A nanobody against a mixed greasy and charged face of a PilZ domain protein

The chemical problem here was a surface with two characters. The target, a bacterial PilZ domain-containing protein, offered a greasy patch built from tryptophan, isoleucine, leucine and proline, and bordering it were acidic and basic side chains. A binder had to cover the first without burying its own charges there, and had to answer the second with groups of opposite charge or with hydrogen bonds. Everything reported below, structures and outcomes alike, was computed by a structural model and not measured, so the effects are likely but unverified.

Target sequence: MDRRRQPRVSALLPVRIWGIDANGLPFIQLATAMNISENGALLEGVRCPLRPGEVVDVQYNRMKAEFVVVWAGRAGTHHEGEIGLQSLPAQPCIWDAYLNRAYEFVGEG

Starting nanobody: QVQLVESGGGLVQAGGSLRLSCAASGNIFDTYIVGWYRQTPGSQRELVATIRISRSSYAGNTNYVDSVKGRFTISGDNAKNTVYLQMSSLKPEDTAVYYCNLGVINEEVLETYQYWGQGTQVTVSS

Predicted structure:
Amino acid sequence: MDRRRQPRVSALLPVRIWGIDANGLPFIQLATAMNISENGALLEGVRCPLRPGEVVDVQYNRMKAEFVVVWAGRAGTHHEGEIGLQSLPAQPCIWDAYLNRAYEFVGEG
Amino acid sequence: QVQLVESGGGLVQAGGSLRLSCAASGNIFDTYIVGWYRQTPGSQRELVATIRISRSSYAGNTNYVDSVKGRFTISGDNAKNTVYLQMSSLKPEDTAVYYCNLGVINEEVLETYQYWGQGTQVTVSS
């Protein structure tokens, strides 16, 4: 019944994202992480222009890590404001607490 | 308040080299971005190159506009809060006023600040 092929979890996590936009200018804003894994995320609500290859910081709760943009939703489409992220090497998993809770529904620890 | 000091512009013959510097002073946080832009009369400022500098960064992040790739190199010196643009194989079309933009990200209050230099003229004679 459950056909999981990847360690991805649906989520609605408030995050902070900052970095350089595609115009070379600094940005920082709130966004929502929609789909997370140990080394990746889909974010929604990103208002600045970003392109694949850009490095951004993402903070969830008290942890932050560097990610590279691997795709960005095209302006004027249903995917506008969405970006796919992959963590850079040697970065912490900033959603460890959330992933651990998602795997342990009973006897929460 | 942050202040920027740009230097290194001048007159050079085609094929020559220049190194521009952008030194920042004031309240700099752990992560900052420097962009070099250039502008000719009658045009908008155009991005040339960027560098993201973080004391905790695993790898540097630089970007270049296609017209300067392989000829310009942006680099930073974290100890001096200074960013350099090494320009080589200069062409007359590189003639412009070059500006640095310092972007500072204050994660604690969720604000960004931008500072622009006064510009330095680069003139490449044919």

Residues were numbered sequentially along each chain. In the starting design, the binder's Ile33 (CDR1) packed on the target's Ile20 and Pro26, and Ile105 (CDR3) covered Trp18, Gly19, Pro26 and Ile28. Arg52 (CDR2) formed salt bridges with the target's Asp57 and Glu66, while Glu107 (CDR3) paired with Lys64 and hydrogen-bonded to Trp18. Leu110 (CDR3) lay against Arg16 and Ile28. This nanobody was the first reference.

The first design carried a single substitution in CDR3, valine in place of Leu110. It was predicted to bind worse, and the reference stood. Leu110 had packed on the target's Arg16 and Ile28; Val110 kept only a hydrogen bond from its backbone to Arg16. The modelled pose also shifted: Ile33 moved off Ile20 toward Trp18 and Gly19, and Tyr37 lost its hydrogen bond to the backbone of Gly24. The smaller valine probably covered less of the greasy surface.

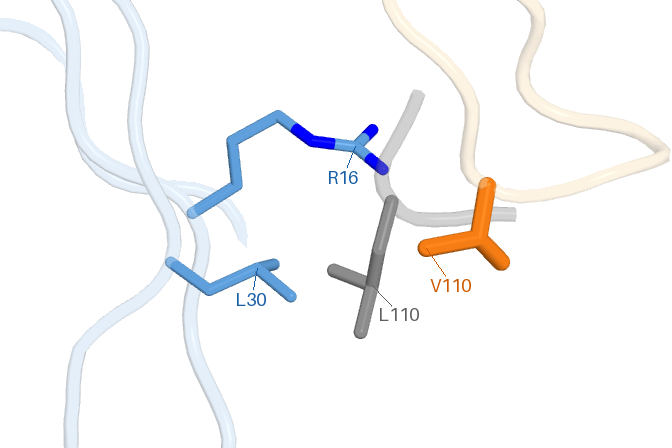
Valine in place of the binder's Leu110, with the old binder laid onto the new pose; the old side chain is gray, the new one orange, and the target's Arg16 and Leu30 are blue. In every panel, a dashed line is a polar contact in that particular model; the text follows the consensus of the predictions, so the two can differ.

Another design changed three CDR3 residues of the same reference: leucine in place of Val104, threonine in place of Leu110 and alanine in place of Thr112. It was expected to be a weaker binder and was not carried forward. Val104 had only grazed the target's Pro26, but Leu110 had packed on Arg16 and Ile28, and Thr112 on Pro26 and Phe27. None of the three replacements held a steady contact. Ile105 also came away from Gly19 and Pro26, although Ser54 gained a hydrogen bond to Glu66. Small or polar side chains at 110 and 112 likely gave up apolar contact, but the separate contributions could not be told apart.

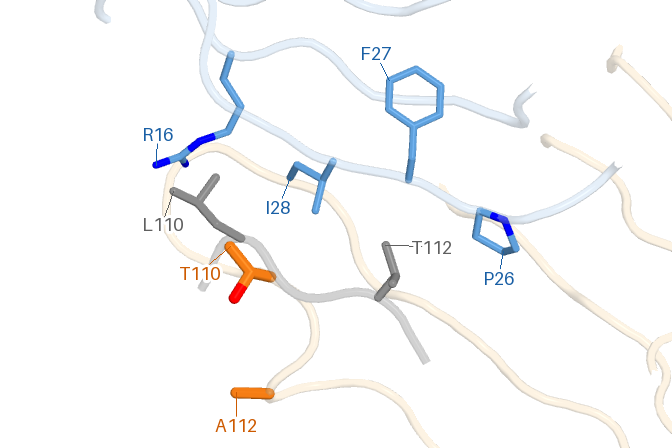
Threonine in place of Leu110 and alanine in place of Thr112 in the binder, near the target's Arg16, Pro26, Phe27 and Ile28.

Next came four substitutions: asparagine in place of Ile51, glycine in place of Arg52 and isoleucine in place of Tyr58, all in CDR2, with isoleucine in place of Leu110 in CDR3. This design was predicted to bind far worse, so the reference was kept. The model gave no trustworthy placement for it, and its new contacts cannot be described. What stood to be lost was clearest at Arg52, which had packed on the target's Ile20 and paired with Asp57 and Glu66. Glycine has no charge to offer those acids, a plausible part of the decline. Ile51 and Tyr58 had made only passing contacts.

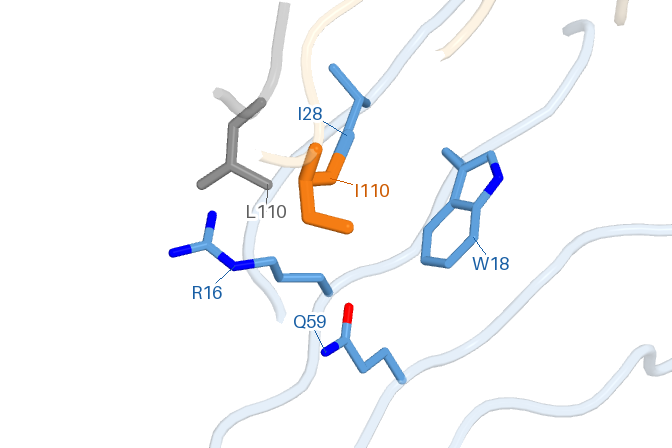
Isoleucine in place of the binder's Leu110, near the target's Arg16, Trp18, Ile28 and Gln59.

Arg52 was altered again in a design with tyrosine in its place, together with histidine in place of Tyr58 and phenylalanine in place of Glu107. It was predicted to bind much more weakly, and the reference did not change. Again the predicted pose was too uncertain to read. In the reference, Arg52 held Asp57 and Glu66, and Glu107 held Lys64 and Trp18. Tyrosine and phenylalanine carry no charge, so the loss of ionic pairing at both ends of the site may explain much of the result, though the three changes were never separated.

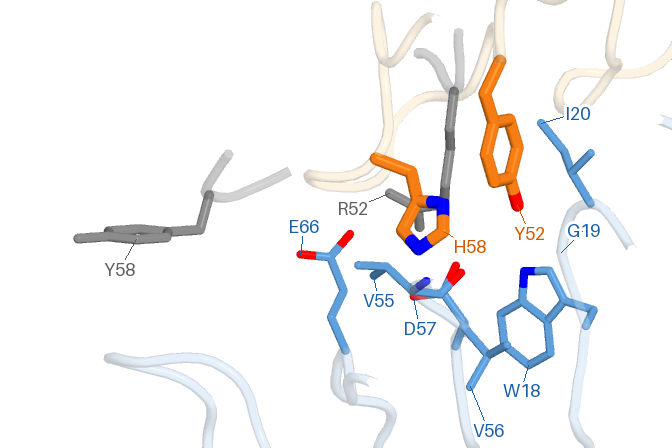
Tyrosine in place of Arg52 and histidine in place of Tyr58 in the binder, near the target's Trp18, Gly19, Ile20, Val55, Val56, Asp57 and Glu66.

The following design put leucine in place of Ile33, glycine in place of Tyr58 and phenylalanine in place of Leu110. It was expected to be a weaker binder, and the reference remained. Ile33 had sat on the target's Ile20 and Pro26, and Leu110 on Arg16 and Ile28. Both replacements were still hydrophobic, so polarity was not the obvious fault; a change of side-chain shape or bulk may have suited these spots poorly. With no reliable pose, that stayed a guess.

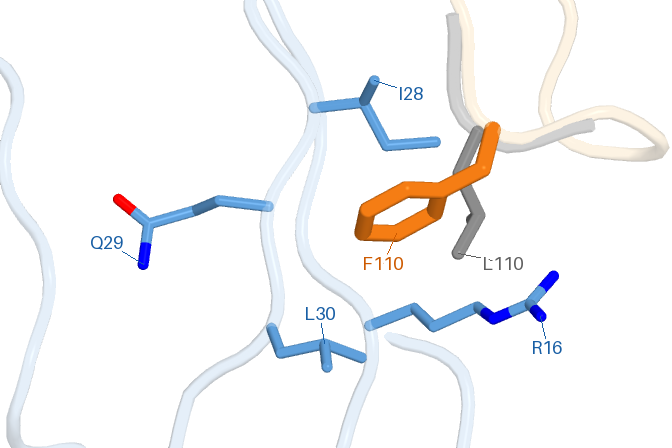
Phenylalanine in place of the binder's Leu110, near the target's Arg16, Ile28, Gln29 and Leu30.

A related design combined glycine in place of Ile33, alanine in place of Tyr58, aspartate in place of Glu107 and phenylalanine in place of Leu110. It was predicted to bind far worse and was set aside. Glycine could not supply the side chain that Ile33 had laid on the target's Ile20 and Pro26, which probably hurt. Aspartate kept the negative charge of Glu107 but is shorter, and whether it still reached Lys64 was unknown, since the modelled placement was not dependable.

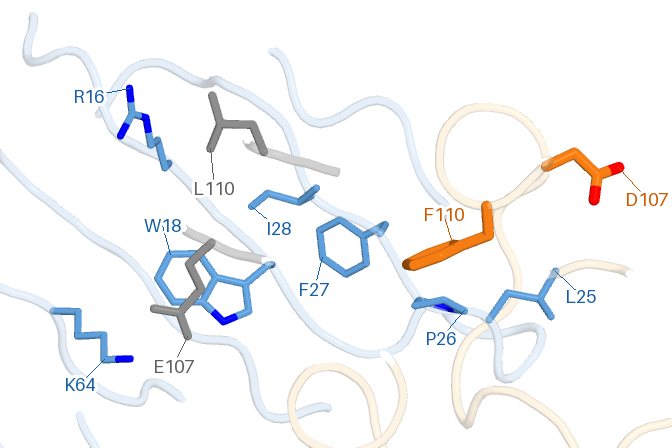
Aspartate in place of Glu107 and phenylalanine in place of Leu110 in the binder, with the variant laid onto the earlier design's pose, near the target's Arg16, Trp18, Leu25, Pro26, Phe27, Ile28 and Lys64.

Three substitutions were then made together: threonine in place of Tyr58 in CDR2, and glutamine in place of both Gly103 and Val104 in CDR3. This design was predicted to bind better and became the new reference. Tyr58 had only brushed the target around Glu66 and Gln91, and Thr58 made no steady contact. Gln103 packed on Pro26, where Gly103 had barely reached, while Gln104 only skimmed Trp18. As the pose shifted, Ile33 added Trp18 and Gly19 to its contacts, and Leu47 added Leu25; Arg52 lost its packing on Ile20. Wider apolar coverage may account for the gain, but no single substitution could be credited.

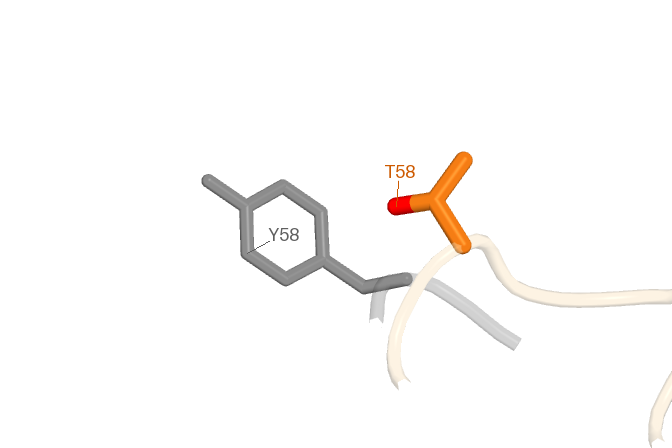
Threonine in place of the binder's Tyr58, with the old binder laid onto the new pose and no target residue close enough to be drawn.

On this new reference, a design took asparagine in place of Tyr32, lysine in place of Ile33 and aspartate in place of Glu108. It was expected to be a far weaker binder, and the reference held. Ile33 now packed on the target's Trp18, Gly19, Ile20 and Pro26. Lysine would bring a positive charge into that apolar setting, a likely cost. Tyr32 and Glu108 had made only slight contacts, and no confident pose was available to show what replaced them.

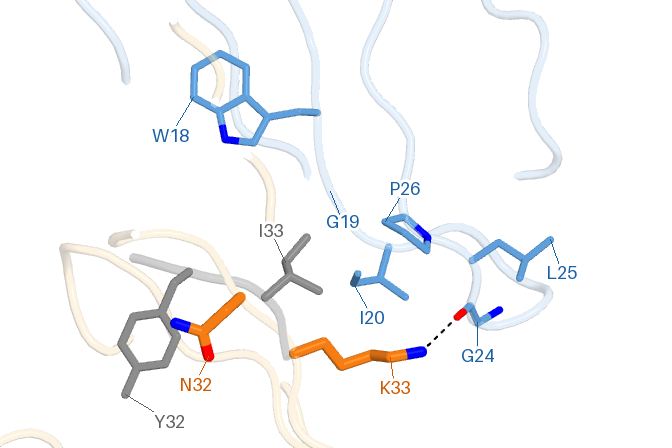
Asparagine in place of Tyr32 and lysine in place of Ile33 in the binder, near the target's Trp18, Gly19, Ile20, Gly24, Leu25 and Pro26.

Four positions changed in the design that followed: asparagine in place of Thr31, tryptophan in place of Tyr32, histidine in place of Arg52 and leucine in place of Ile105. It was predicted to bind far worse and was not adopted. Arg52 had packed on the target's Val55 and paired with Asp57 and Glu66. Histidine is shorter and often uncharged, so it was probably a poor stand-in there. The pose was again unreliable, and the other three changes could have contributed.

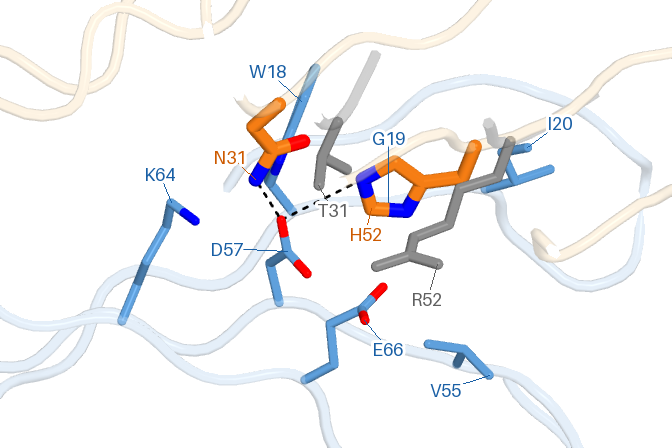
Asparagine in place of Thr31 and histidine in place of Arg52 in the binder, near the target's Trp18, Gly19, Ile20, Val55, Asp57, Lys64 and Glu66.

Position 32 was then tested alone, with lysine in place of Tyr32. The design was predicted to bind much more weakly, and the reference was retained. Tyr32 had only lightly touched the target's Trp18, yet Lys32 made no steady contact. Ile33 lost Trp18, and the backbones of Asn106 and Val109 lost their hydrogen bonds to Arg16; renewed packing of Arg52 on Ile20 did not make up for this. The exchange of an aromatic ring for a charged chain beside tryptophan was a reasonable suspect.

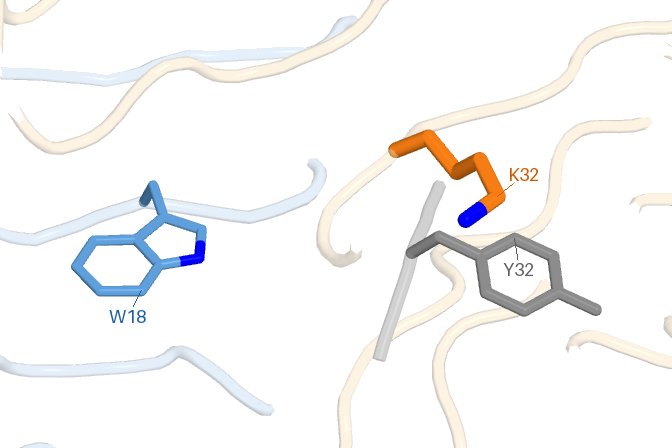
Lysine in place of the binder's Tyr32, near the target's Trp18.

A further single substitution put valine in place of Ile105 in CDR3. This design was expected to be a stronger binder and became the reference. Ile105 had packed on the target's Trp18 and Ile28, and Val105 packed on the same two residues. The contacts therefore did not explain the gain; they showed only that the slightly smaller hydrophobic side chain still covered the patch.

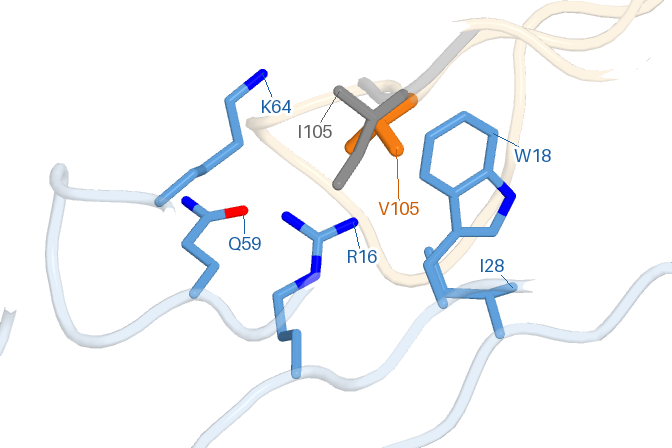
Valine in place of the binder's Ile105, near the target's Arg16, Trp18, Ile28, Gln59 and Lys64.

Glycine in place of Phe29, serine in place of Thr58 and valine in place of Gln103 made up another design. It was predicted to bind far worse, leaving the reference as it was. Neither Phe29 nor Thr58 had held a steady contact, and nor did their replacements, while Val103 still packed on the target's Pro26. The losses lay elsewhere: Thr31 and Ile33 left Trp18, and Leu47 left Leu25. Why these substitutions should have caused that was not evident from the contacts.

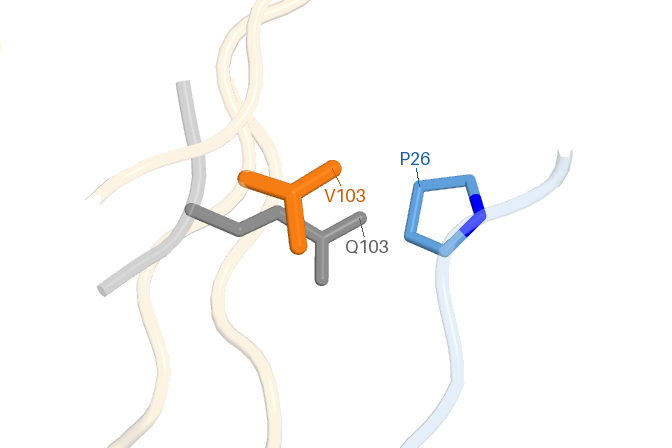
Valine in place of the binder's Gln103, near the target's Pro26.

Two of those changes, glycine in place of Phe29 and valine in place of Gln103, appeared again alongside phenylalanine in place of Gln104 and aspartate in place of Leu110. This design was predicted to bind more tightly and became the new reference. Leu110 had packed on the target's Ile28, Gln29 and Leu30; Asp110 instead formed a salt bridge with Arg16 and a hydrogen bond to Gln59. Val103 now packed on Ile28, and Phe104 touched nothing steadily. Thr31 gave up Trp18 for a hydrogen bond to Asp57, and Arg52 regained Ile20. The opposite charges of Asp110 and Arg16 offered a sensible partial explanation, though the four changes were not isolated.

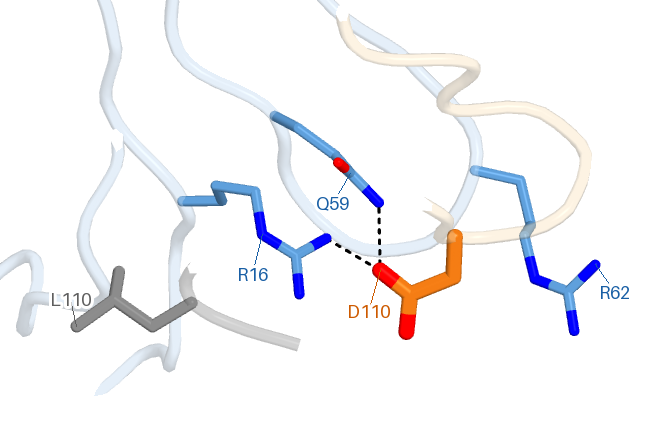
Aspartate in place of the binder's Leu110, with the old binder laid onto the new pose, near the target's Arg16, Gln59 and Arg62.

Three conservative exchanges were made on that reference: valine in place of Ile33, serine in place of Thr50 and threonine in place of Ser54. The result was predicted to bind far worse, and the reference stayed. Val33 still packed on the target's Gly19, Ile20 and Pro26, and Ser50 kept its packing on Ile20 and Pro26 and its hydrogen bond to the backbone of Gly24. Thr54, however, only neared Glu66, where Ser54 had hydrogen-bonded, and Thr31 lost Asp57. Glu107 gained a salt bridge with Lys64. The bulkier threonine may have fitted less well beside Glu66, but the size of the drop was not fully explained.

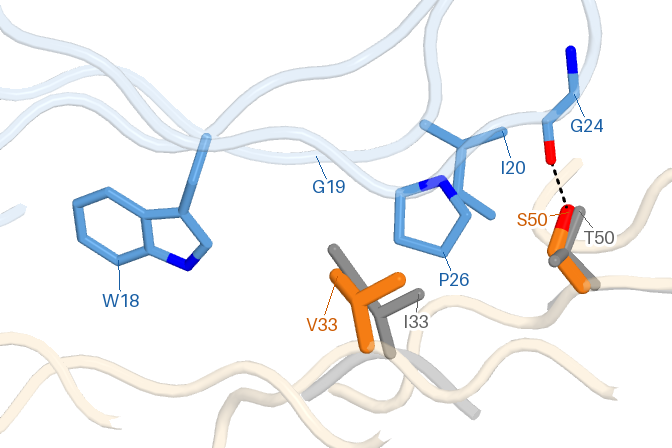
Valine in place of Ile33 and serine in place of Thr50 in the binder, near the target's Trp18, Gly19, Ile20, Gly24 and Pro26.

Another design had glycine in place of Ser57, isoleucine in place of Val105 and aspartate in place of Gln114. It was expected to be a much weaker binder and was not carried forward. Ser57 had hydrogen-bonded to the target's Glu66; glycine, lacking a hydroxyl, only came near it. Ile105 kept the contacts of Val105 with Arg16, Trp18 and Ile28, and position 114 made no steady contact before or after. Ser54 also lost Glu66, although Thr58 gained hydrogen bonds to it. The missing hydroxyl probably mattered, but it was not tested alone.

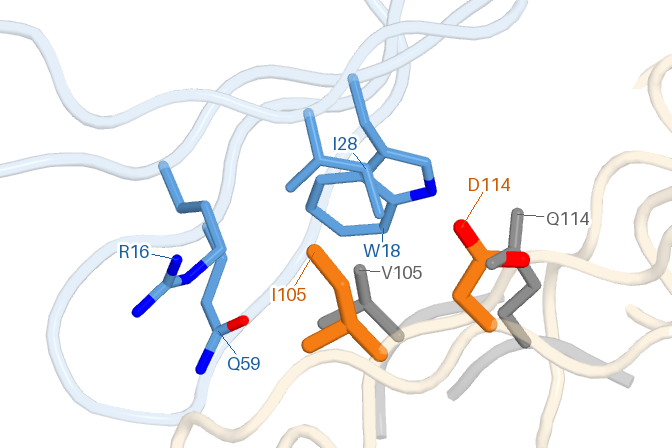
Isoleucine in place of Val105 and aspartate in place of Gln114 in the binder, near the target's Arg16, Trp18, Ile28 and Gln59.

Arginine in place of Thr31, phenylalanine in place of Thr50, histidine in place of Ser57 and glutamine in place of Glu107 were combined in one design. It was predicted to bind far worse, and the reference was unchanged. Thr50 had packed on the target's Ile20 and Pro26 and hydrogen-bonded to the backbone of Gly24. Phenylalanine cannot make that side-chain hydrogen bond, a probable part of the loss. Thr31 had bonded to Asp57, Ser57 to Glu66, and Glu107 had packed along Gln59 to Lys64; no dependable pose showed what became of them.

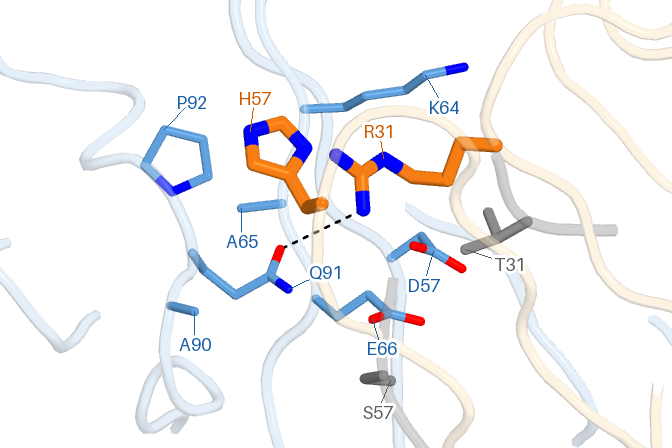
Arginine in place of Thr31 and histidine in place of Ser57 in the binder, near the target's Asp57, Lys64, Ala65, Glu66, Ala90, Gln91 and Pro92.

The best design overall was therefore the one that introduced Asp110. It differed from the starting nanobody by Gly29, Thr58, Val103, Phe104, Val105 and Asp110, and was predicted to bind far better than that starting point.

Final nanobody: QVQLVESGGGLVQAGGSLRLSCAASGNIGDTYIVGWYRQTPGSQRELVATIRISRSSTAGNTNYVDSVKGRFTISGDNAKNTVYLQMSSLKPEDTAVYYCNLVFVNEEVDETYQYWGQGTQVTVSS

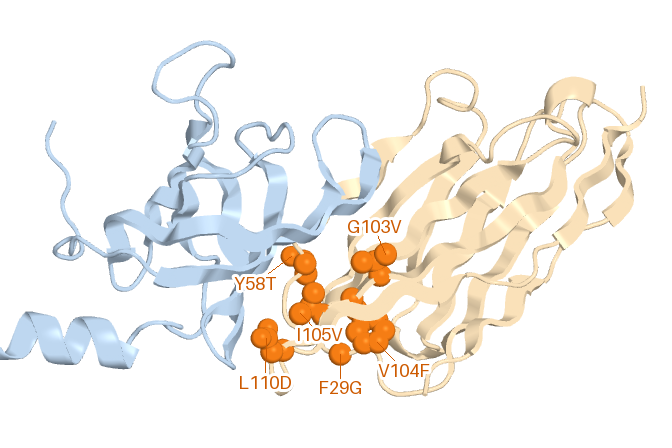
The whole final complex, with the target in pale blue, the binder in pale orange, and the side chains that differ from the start as orange spheres.

Taken together, the predictions favored a binder that matched each part of this target in kind. On the greasy patch of Trp18, Ile20, Pro26 and Ile28, they favored isoleucine at binder position 33 and valine at 105; lysine or glycine at 33 appeared only in designs that did far worse. Tyrosine at 32 was worth keeping, since lysine there did great harm by itself. Beside the target's acidic Asp57 and Glu66, arginine at 52 was the consistent choice, supported by the small hydroxyl side chains of Thr31, Thr50, Ser54 and Ser57. Every design that replaced one of these five lost ground, though always with other changes present. Toward the basic Arg16, Arg62 and Lys64, the predictions favored glutamate at 107 and aspartate at 110. Valine alone at 110 was worse than leucine, and aspartate there came with three other changes, so its own share remains open. The benefits of Gly29 and Val103 are equally unsettled, as both appeared in a losing design and a winning one. What to avoid was clearer: a charge set into the apolar patch, an uncharged residue in place of Arg52, and the loss of hydroxyl groups facing Glu66.